The binder covers a surface of an HTH arsR-type domain-containing protein where helices meet strands and their adjoining loops. Arginines and lysines give this surface positive charge, and serines, glutamines and valines lie among them. The binder is a helical miniprotein of 86 residues.

Target sequence: MARKIQPTERCDCDVIHEDTVNQVREKMPQEETLYDLAELFKVFGDSTRIKILWALDEAEMCVCDIAFLLNMTQSAISHQLRVLKQAELVKSRREGKIVFYSLEDEHVKQIFDQGLIHISEESK

Starting binder sequence: PLPSPRTARDFFDDLELVIAMVERSGIKEAEENLEDMRGDYPYFAPLIDRVLELLRSGLSPDEIAERIRALEEEEERRYEEERRRQ

A model of the two together, with the target as the first chain:
């Protein structure tokens, strides 16, 4: 038995709430800012990158240790770390011949913490 | 155009990862990483190409790593001199 297709509900408002729209328009960021923000969240929207960021939230780590933790090749981890560095979500430093990675700053950690709180609220 | 100090530091840190791969005899892995880096660091592409040539030279891993470190030091000096002229 085929499922009946229902028409999509549409807002048939004859009246725009102009005061609200104008108030919001005045507070809208520039298009470039919104584009940059969307691009930032796209970097977060990858399961491998989230795992890397989570690990780095707990400790500063070298590529070898991240690869071991996540059961991935060092090449795959290195690639993901370059993406994260370009987005300024992580930073690196050298100690002798070893390169260590950490979260760029507390803002990155705060994004994680708020995201985790949000997704956890419904499961409690 | 001359990259920022942050971008230059990021490049040299990534290059150190390549050197570590070479020292472990991971030549193919090092090549893959360098090819990925080329798009991310256009200012350093000529150096990346010279390192790729070394990886394909047939030299021993130790000789390759030694030569990459020499190239790294030369490029760091060149970058710092260019930065001061601005």
């Amino acid at each position: 038995m085929a499922r009946k297709i229902q028409p999509t509900e549409r807002c048939d408002c004859d009246v725009i709430h102009e005061d609200t729209v104008n108030q919001v328009r005045e507070k809208m960021p520039q298009e470039e800012t919104l584009y940059d923000l969307a691009e930032l969240f796209k970097v977060f929207g990858d399961s491998t990158r989230i795992k890397i960021l989570w690990a780095l939230d707990e400790a500063e780590m070298c590529v070898c240790d991240i690869a071991f933790l996540l059961n991935m090749t060092q090449s795959a981890i290195s690639h993901q770390l370059r993406v994260l560095k370009q987005a300024e979500l992580v930073k690196s430093r050298r100690e002798g011949k070893i390169v260590f990675y950490s979260l760029e700053d507390e803002h990155v950690k705060q994004i994680f913490d708020q995201g985790l709180i949000h997704i956890s609220e419904e499961s409690k | 155009p001359l990259p920022s100090p942050r971008t230059a530091r990021d490049f040299f840190d990534d290059l150190e990862l390549v050197i570590a791969m070479v020292e472990r005899s991971g030549i193919k892995e090092a090549e893959e990483n360098l090819e990925d880096m080329r798009g991310d660091y256009p200012y350093f592409a000529p150096l990346i190409d010279r390192v790729l040539e070394l990886l394909r030279s047939g030299l021993s891993p130790d000789e390759i790593a030694e030569r990459i470190r020499a190239l790294e030091e030369e490029e760091e000096r060149r970058y710092e001199e260019e930065r001061r002229r601005q």

All structures and binding effects described here come from computation, not from laboratory measurement. Each variant makes one substitution in the binder and is compared with the incumbent, the best design up to that point.

## Variant 1: E16M

Binder E16, in helix 1, lies against target R94, K97 and V99 and forms a salt bridge with R94. E16M is predicted to have a neutral influence on binding. Methionine keeps only the packing on R94. Binder D62 replaces E23 as the partner of target K97, and such rearrangements may offset the losses. The starting design remains the incumbent.

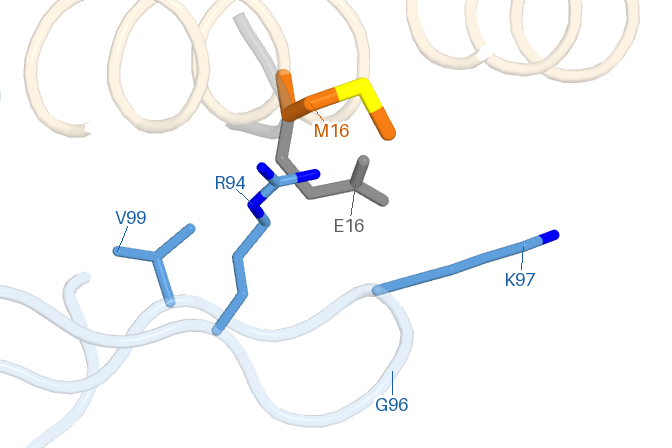
E16M beside target R94, K97 and V99, with the old side chain gray, the new one orange and target residues blue. These views use one predicted model apiece and draw its polar contacts as dashes; a bond that most other predictions lack is treated as absent in the text.

## Variant 2: L17F

Binder L17, in helix 1, rests on the hydrophobic pair of target V63 and V99. If the binder acquires L17F, the complex is expected to be about as stable as before. The ring touches V63 and target S78 but leaves V99, apparently trading one contact for another. Leucine stays.

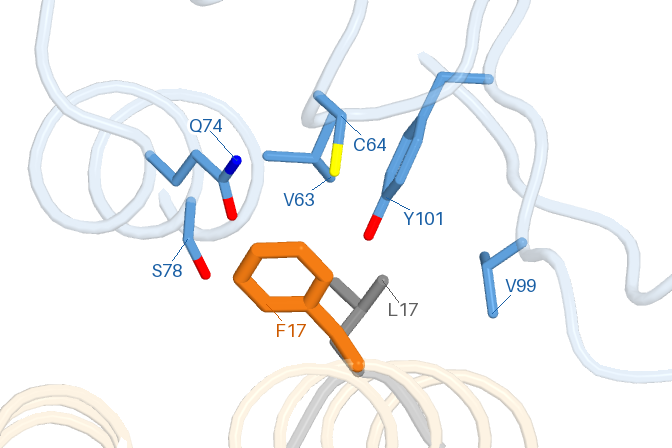
L17F with target V63, S78 and V99.

## Variant 3: R69Y

Binder R69, in helix 4, sits close to target K97, another positive residue. The prediction for R69Y is a setback, and it is dropped. No reliable bound arrangement emerges, so contacts cannot explain why removing an apparent repulsion fails to help.

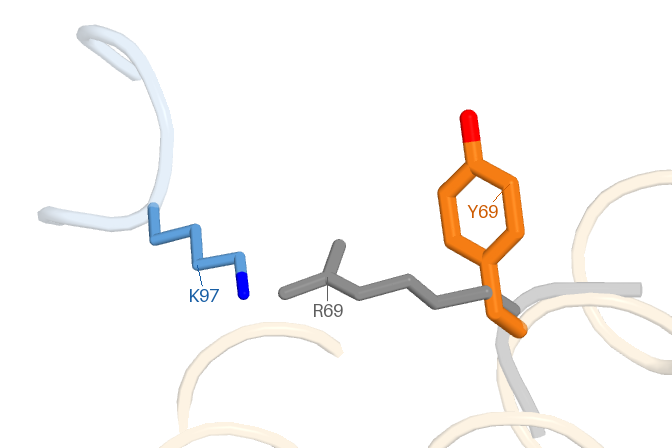
R69Y near target K97.

## Variant 4: D14Y

Binder D14, in helix 1, touches target R82 and pairs with the charge of target K85. D14Y is predicted to disfavor binding and is discarded. The model cannot place this variant with confidence. A bulky, neutral ring is probably a poor replacement for a small acid beside basic residues.

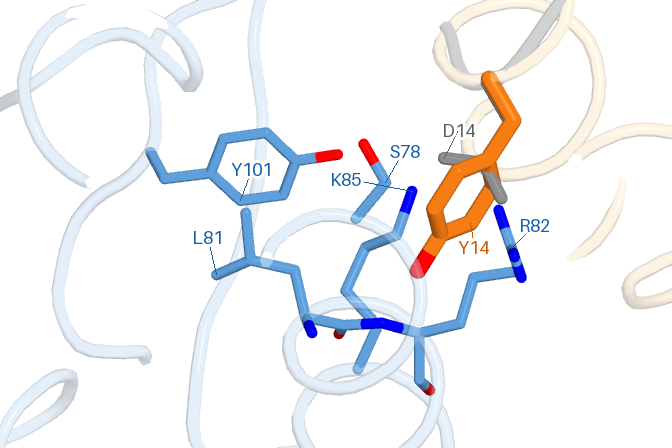
D14Y laid onto the earlier design's pose, near target R82 and K85.

## Variant 5: D13W

Binder D13, in helix 1, packs against and hydrogen-bonds to target S92 and forms a salt bridge with target R94. With D13W, the complex is expected to be less stable, and its geometry is uncertain. Tryptophan cannot supply the negative charge and may crowd the target's strand. Aspartate is retained.

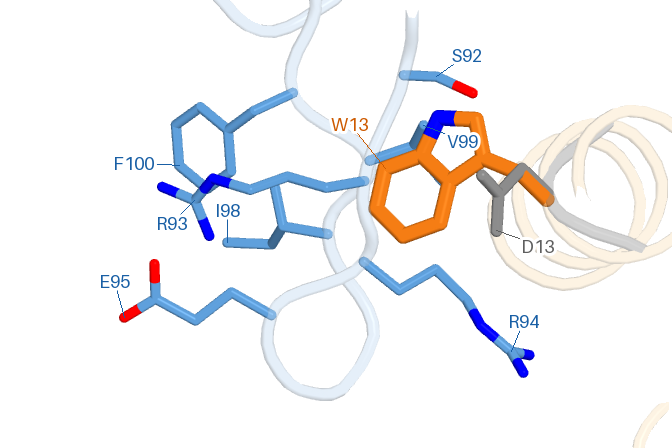
D13W laid onto the earlier design's pose, near target S92, R94 and V99.

## Variant 6: L17V

This substitution shortens binder L17, the side chain against target V63 and V99. The computed result for L17V is a large improvement. Valine preserves that packing, while new contacts appear elsewhere: the backbone of binder F12 hydrogen-bonds to target R94, and binder M21 and E29 reach target Q74. The compact side chain plausibly lets helix 1 settle closer. This variant becomes the incumbent.

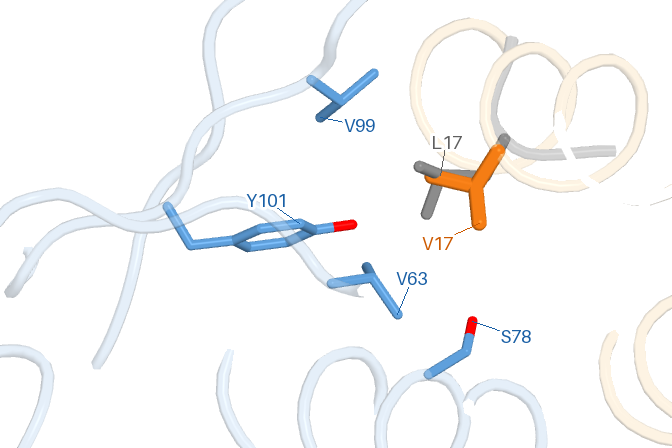
L17V with target V63 and V99.

## Variant 7: E72Q

Binder E72, in helix 4, forms a salt bridge with target R94. E72Q has little predicted influence on binding. Glutamine only grazes R94, and the backbone hydrogen bond from binder F12 disappears. Binder D13 and E16 also face R94, which may make this charge dispensable. The incumbent stands.

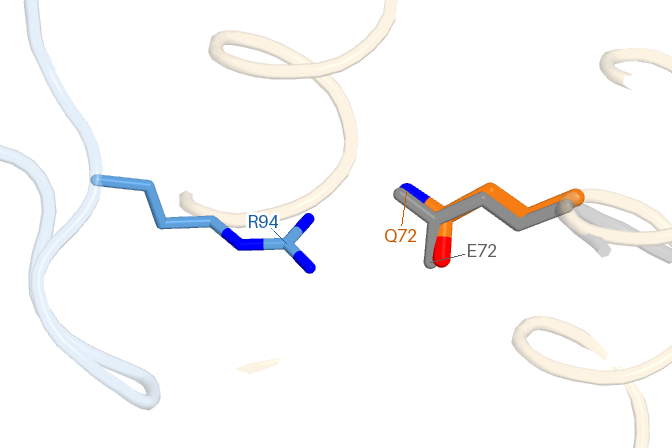
E72Q beside target R94.

## Variant 8: E29F

Binder E29, in helix 2, lies against target S75 and hydrogen-bonds to the backbone of target Q74 and S75. Given E29F, the modelled complex is much less stable. Phenylalanine scarcely reaches S75. Backbone NH groups at the start of a helix welcome a carboxylate, and the ring's inability to replace those bonds likely explains the loss. Glutamate stays.

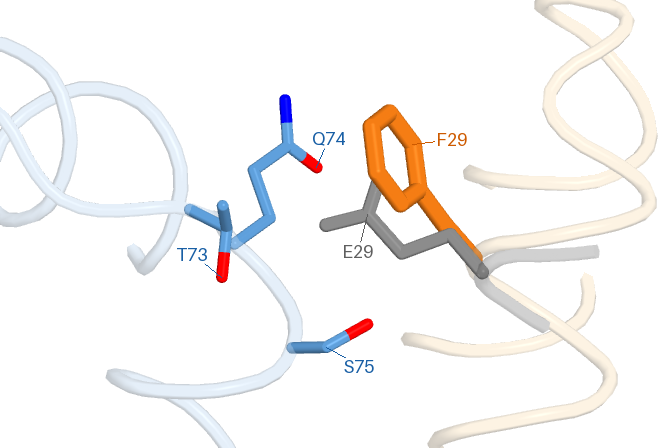
E29F near target T73, Q74 and S75.

## Variant 9: D10H

Binder D10, in helix 1, contacts target K85 through packing and a backbone hydrogen bond. D10H is a large predicted setback and is rejected. Histidine keeps these contacts, but binder R6 shifts from target V90 to E88, binder F12 loses its bond to target R94, and binder D13 no longer packs on target S92. The larger, less negative residue may unsettle this end of the helix.

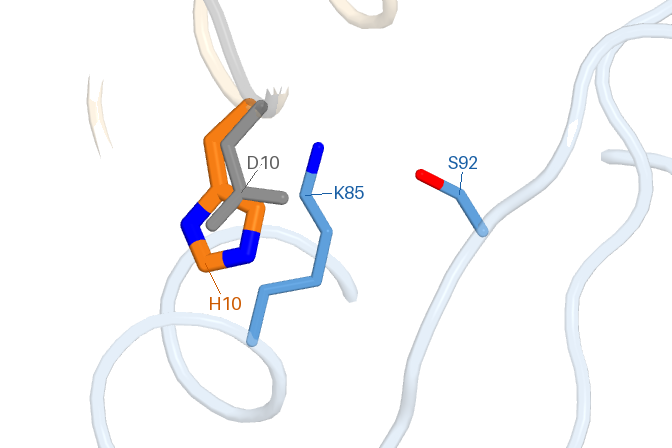
D10H with target K85 and S92.

## Variant 10: V17A

Binder V17 now occupies the patch formed by target V63 and V99. V17A is predicted to disfavor binding strongly, and no dependable pose is found. A lone methyl group is probably too small to cover the patch, so the benefit of shrinking this side chain seems to end at valine, which is kept.

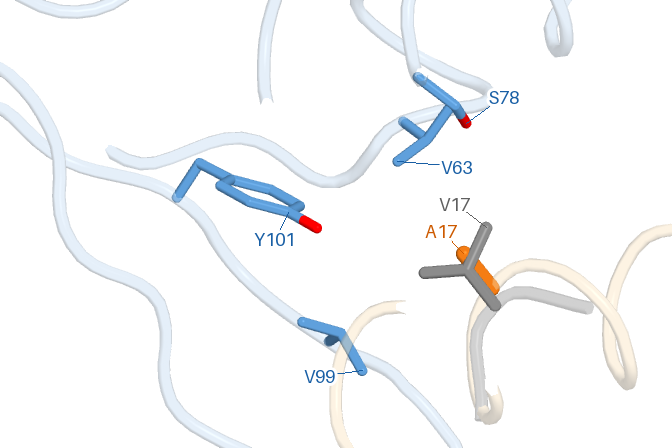
V17A facing target V63 and V99.

## Variant 11: Y41R

Binder Y41, in a loop, leans on target R82. If the binder takes on Y41R, the complex is expected to be less stable. The new arginine makes only marginal contact, and binder D14 and D40 lose their salt bridges to R82. Added positive charge may repel R82 or compete for its acidic partners. Tyrosine remains.

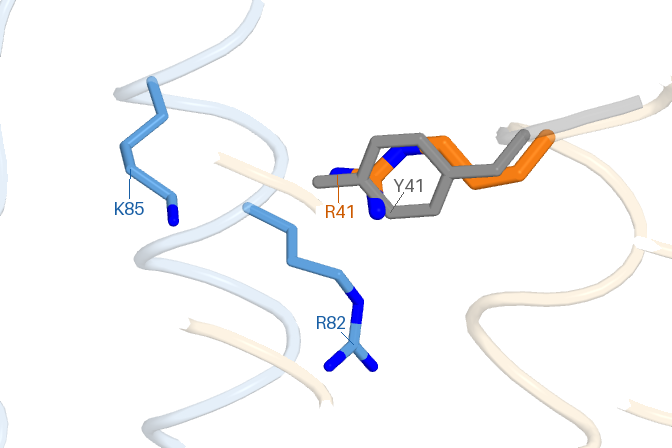
Y41R near target R82 and K85.

## Variant 12: M21W

Binder M21, in helix 1, packs against target Q74. The computed verdict on M21W is a large setback. Tryptophan still touches Q74, but binder F12, D14 and E29 lose bonds to target R94, R82 and Q74, respectively. Such scattered losses suggest that the rigid ring displaces the binder. The incumbent keeps methionine.

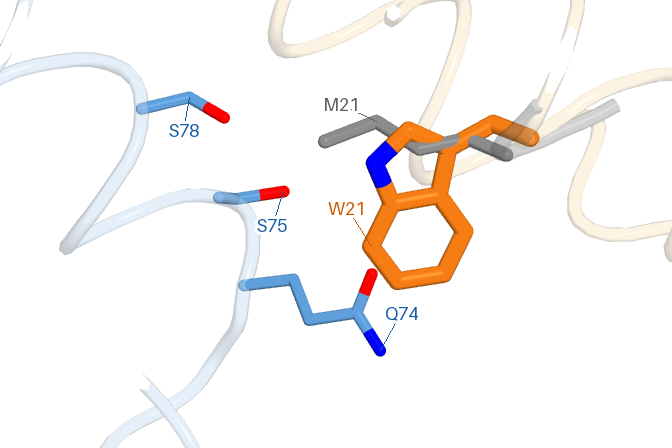
M21W with target Q74, S75 and S78.

## Variant 13: E16R

This substitution reverses the charge of binder E16, which pairs with target R94 and touches target K97 and V99. E16R is predicted to be roughly neutral for binding. Arginine packs on R94 and V99 despite the like charge, and binder E32 gains a hydrogen bond to target S75. Negative charge appears unnecessary at position 16, but the change is not adopted.

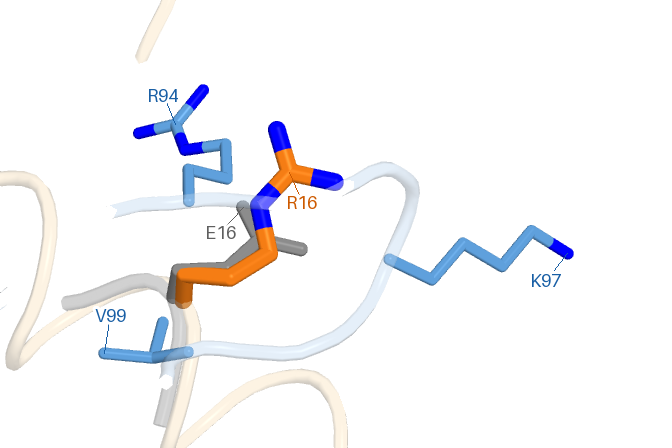
E16R with target R94, K97 and V99.

## Variant 14: D36Q

Binder D36, in helix 2, packs against and hydrogen-bonds to target H79 and forms a salt bridge with target R82. With D36Q, the predicted complex is less stable. Glutamine still touches H79 but offers R82 only a hydrogen bond. Binder D14 also loses its bridge to R82, and binder D40 its bond to target Q86. The charge likely helps organize this network, and aspartate stays.

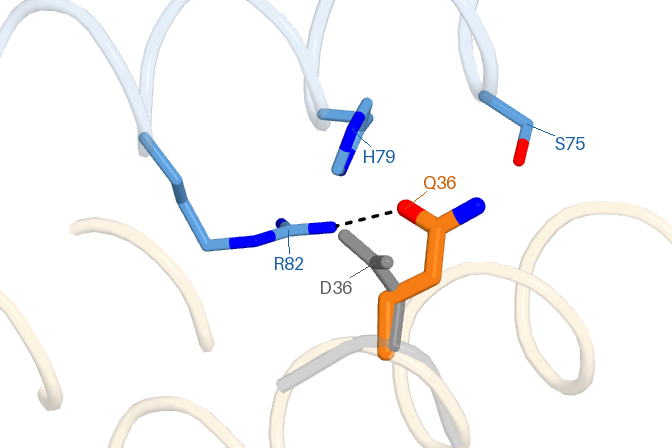
D36Q with target H79 and R82.

## Variant 15: E76S

Binder E76, in helix 4, only brushes target R94 in the incumbent. E76S comes out as a neutral change in the prediction. Serine makes no lasting contact with the target, and there was probably little to lose at this peripheral position. The incumbent is unchanged.

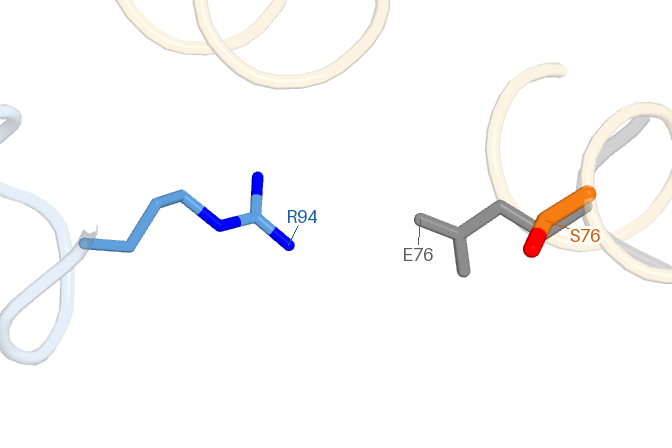
E76S near target R94.

## Variant 16: M37E

Binder M37, in helix 2, packs against target R82. M37E is predicted to disfavor binding and is set aside. Glutamate keeps the packing and adds a salt bridge to R82, but the bridge from binder D14 is lost. The new acid seems to compete with an existing partner while giving up methionine's nonpolar surface.

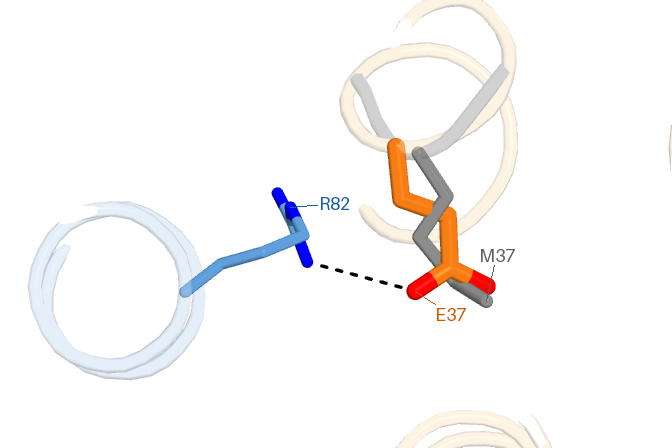
M37E beside target R82.

## Variant 17: N33D

Binder N33, in helix 2, hydrogen-bonds to target S78 and R82. If the binder acquires N33D, the complex is expected to be more stable. Aspartate keeps the bond to S78 and forms a salt bridge with R82, while binder E32 gains a hydrogen bond to target S75. The likely advantage is added charge with almost no change of shape. This variant, carrying L17V+N33D, becomes the incumbent.

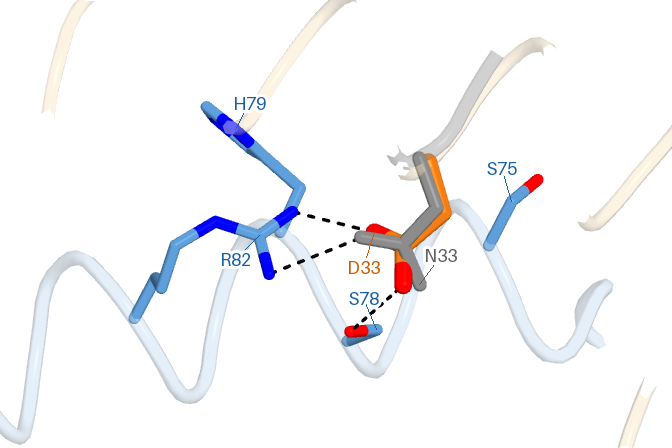
N33D with target S75, S78 and R82.

## Variant 18: E16M

In the new incumbent, binder E16 rests against target R94, K97 and V99. Here E16M is a predicted setback and is not kept. Methionine again touches only R94, and binder D62 again replaces E23 at K97. This time binder D14 also loses its bridge to target R82, and binder E32 its bond to target S75. A substitution tolerated earlier can apparently become costly once the surrounding interface changes.

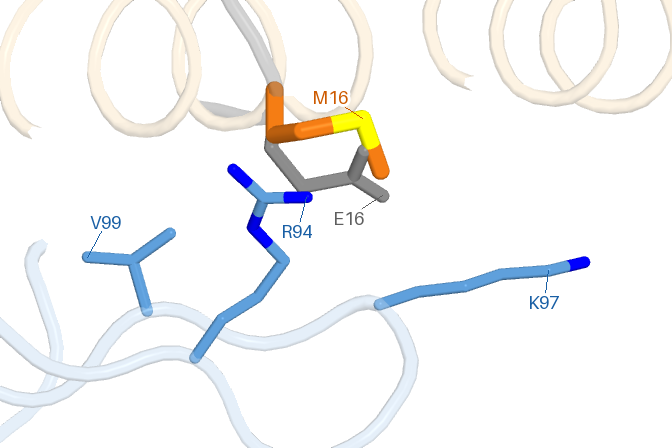
E16M with target R94, K97 and V99.

## Variant 19: S25A

Binder S25 sits in a loop and has no persistent contact with the target. S25A has essentially no predicted influence on binding. Alanine likewise stays clear of the target, which probably explains the indifference despite some shifts in contacts elsewhere. Serine is retained.

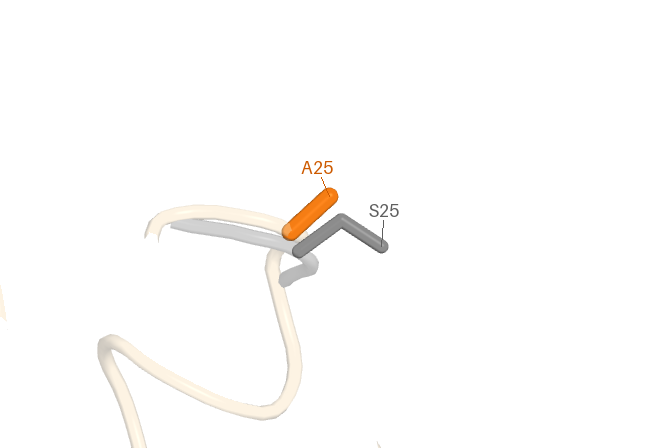
S25A, with no target residue close enough to be drawn.

The best design overall is variant 17, L17V+N33D. It is predicted to bind far better than the starting design, and its interface is modelled with confidence.

Final binder sequence: PLPSPRTARDFFDDLEVVIAMVERSGIKEAEEDLEDMRGDYPYFAPLIDRVLELLRSGLSPDEIAERIRALEEEEERRYEEERRRQ

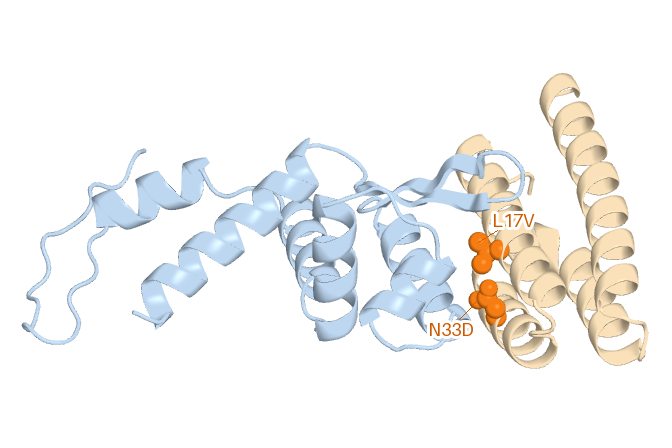
The final complex, with the target pale blue, the binder pale orange and the side chains that differ from the start as orange spheres.

The predictions favor a binder whose first two helices combine close fit with well-placed acids. Against target V63 and V99, binder position 17 does best with valine: leucine and phenylalanine are less effective, and alanine is much worse. Near target Q74 and S75, flexible methionine at binder position 21 and hydrogen-bonding glutamate at 29 are strongly preferred to the aromatic residues tried.

Target R82 is the center of the polar interface, met by binder aspartates 14, 33, 36 and 40 and flanked by binder M37 and Y41. Every variant seen to lose the bridge from D14 to R82 has poorer predicted binding. Binder D10 and D13 are also worth keeping, facing target K85 and target S92 and R94, respectively. Binder positions 25, 72 and 76 tolerate the changes tried, position 16 depends on context, and arginine is preferred to tyrosine at 69 for reasons that remain unclear.

The predictions argue against bulky rings in place of the interface acids of helices 1 and 2, and against positive charge beside target R82. They favor added negative charge where it preserves an existing fit, as at binder position 33, but not where it displaces another partner, as at 37.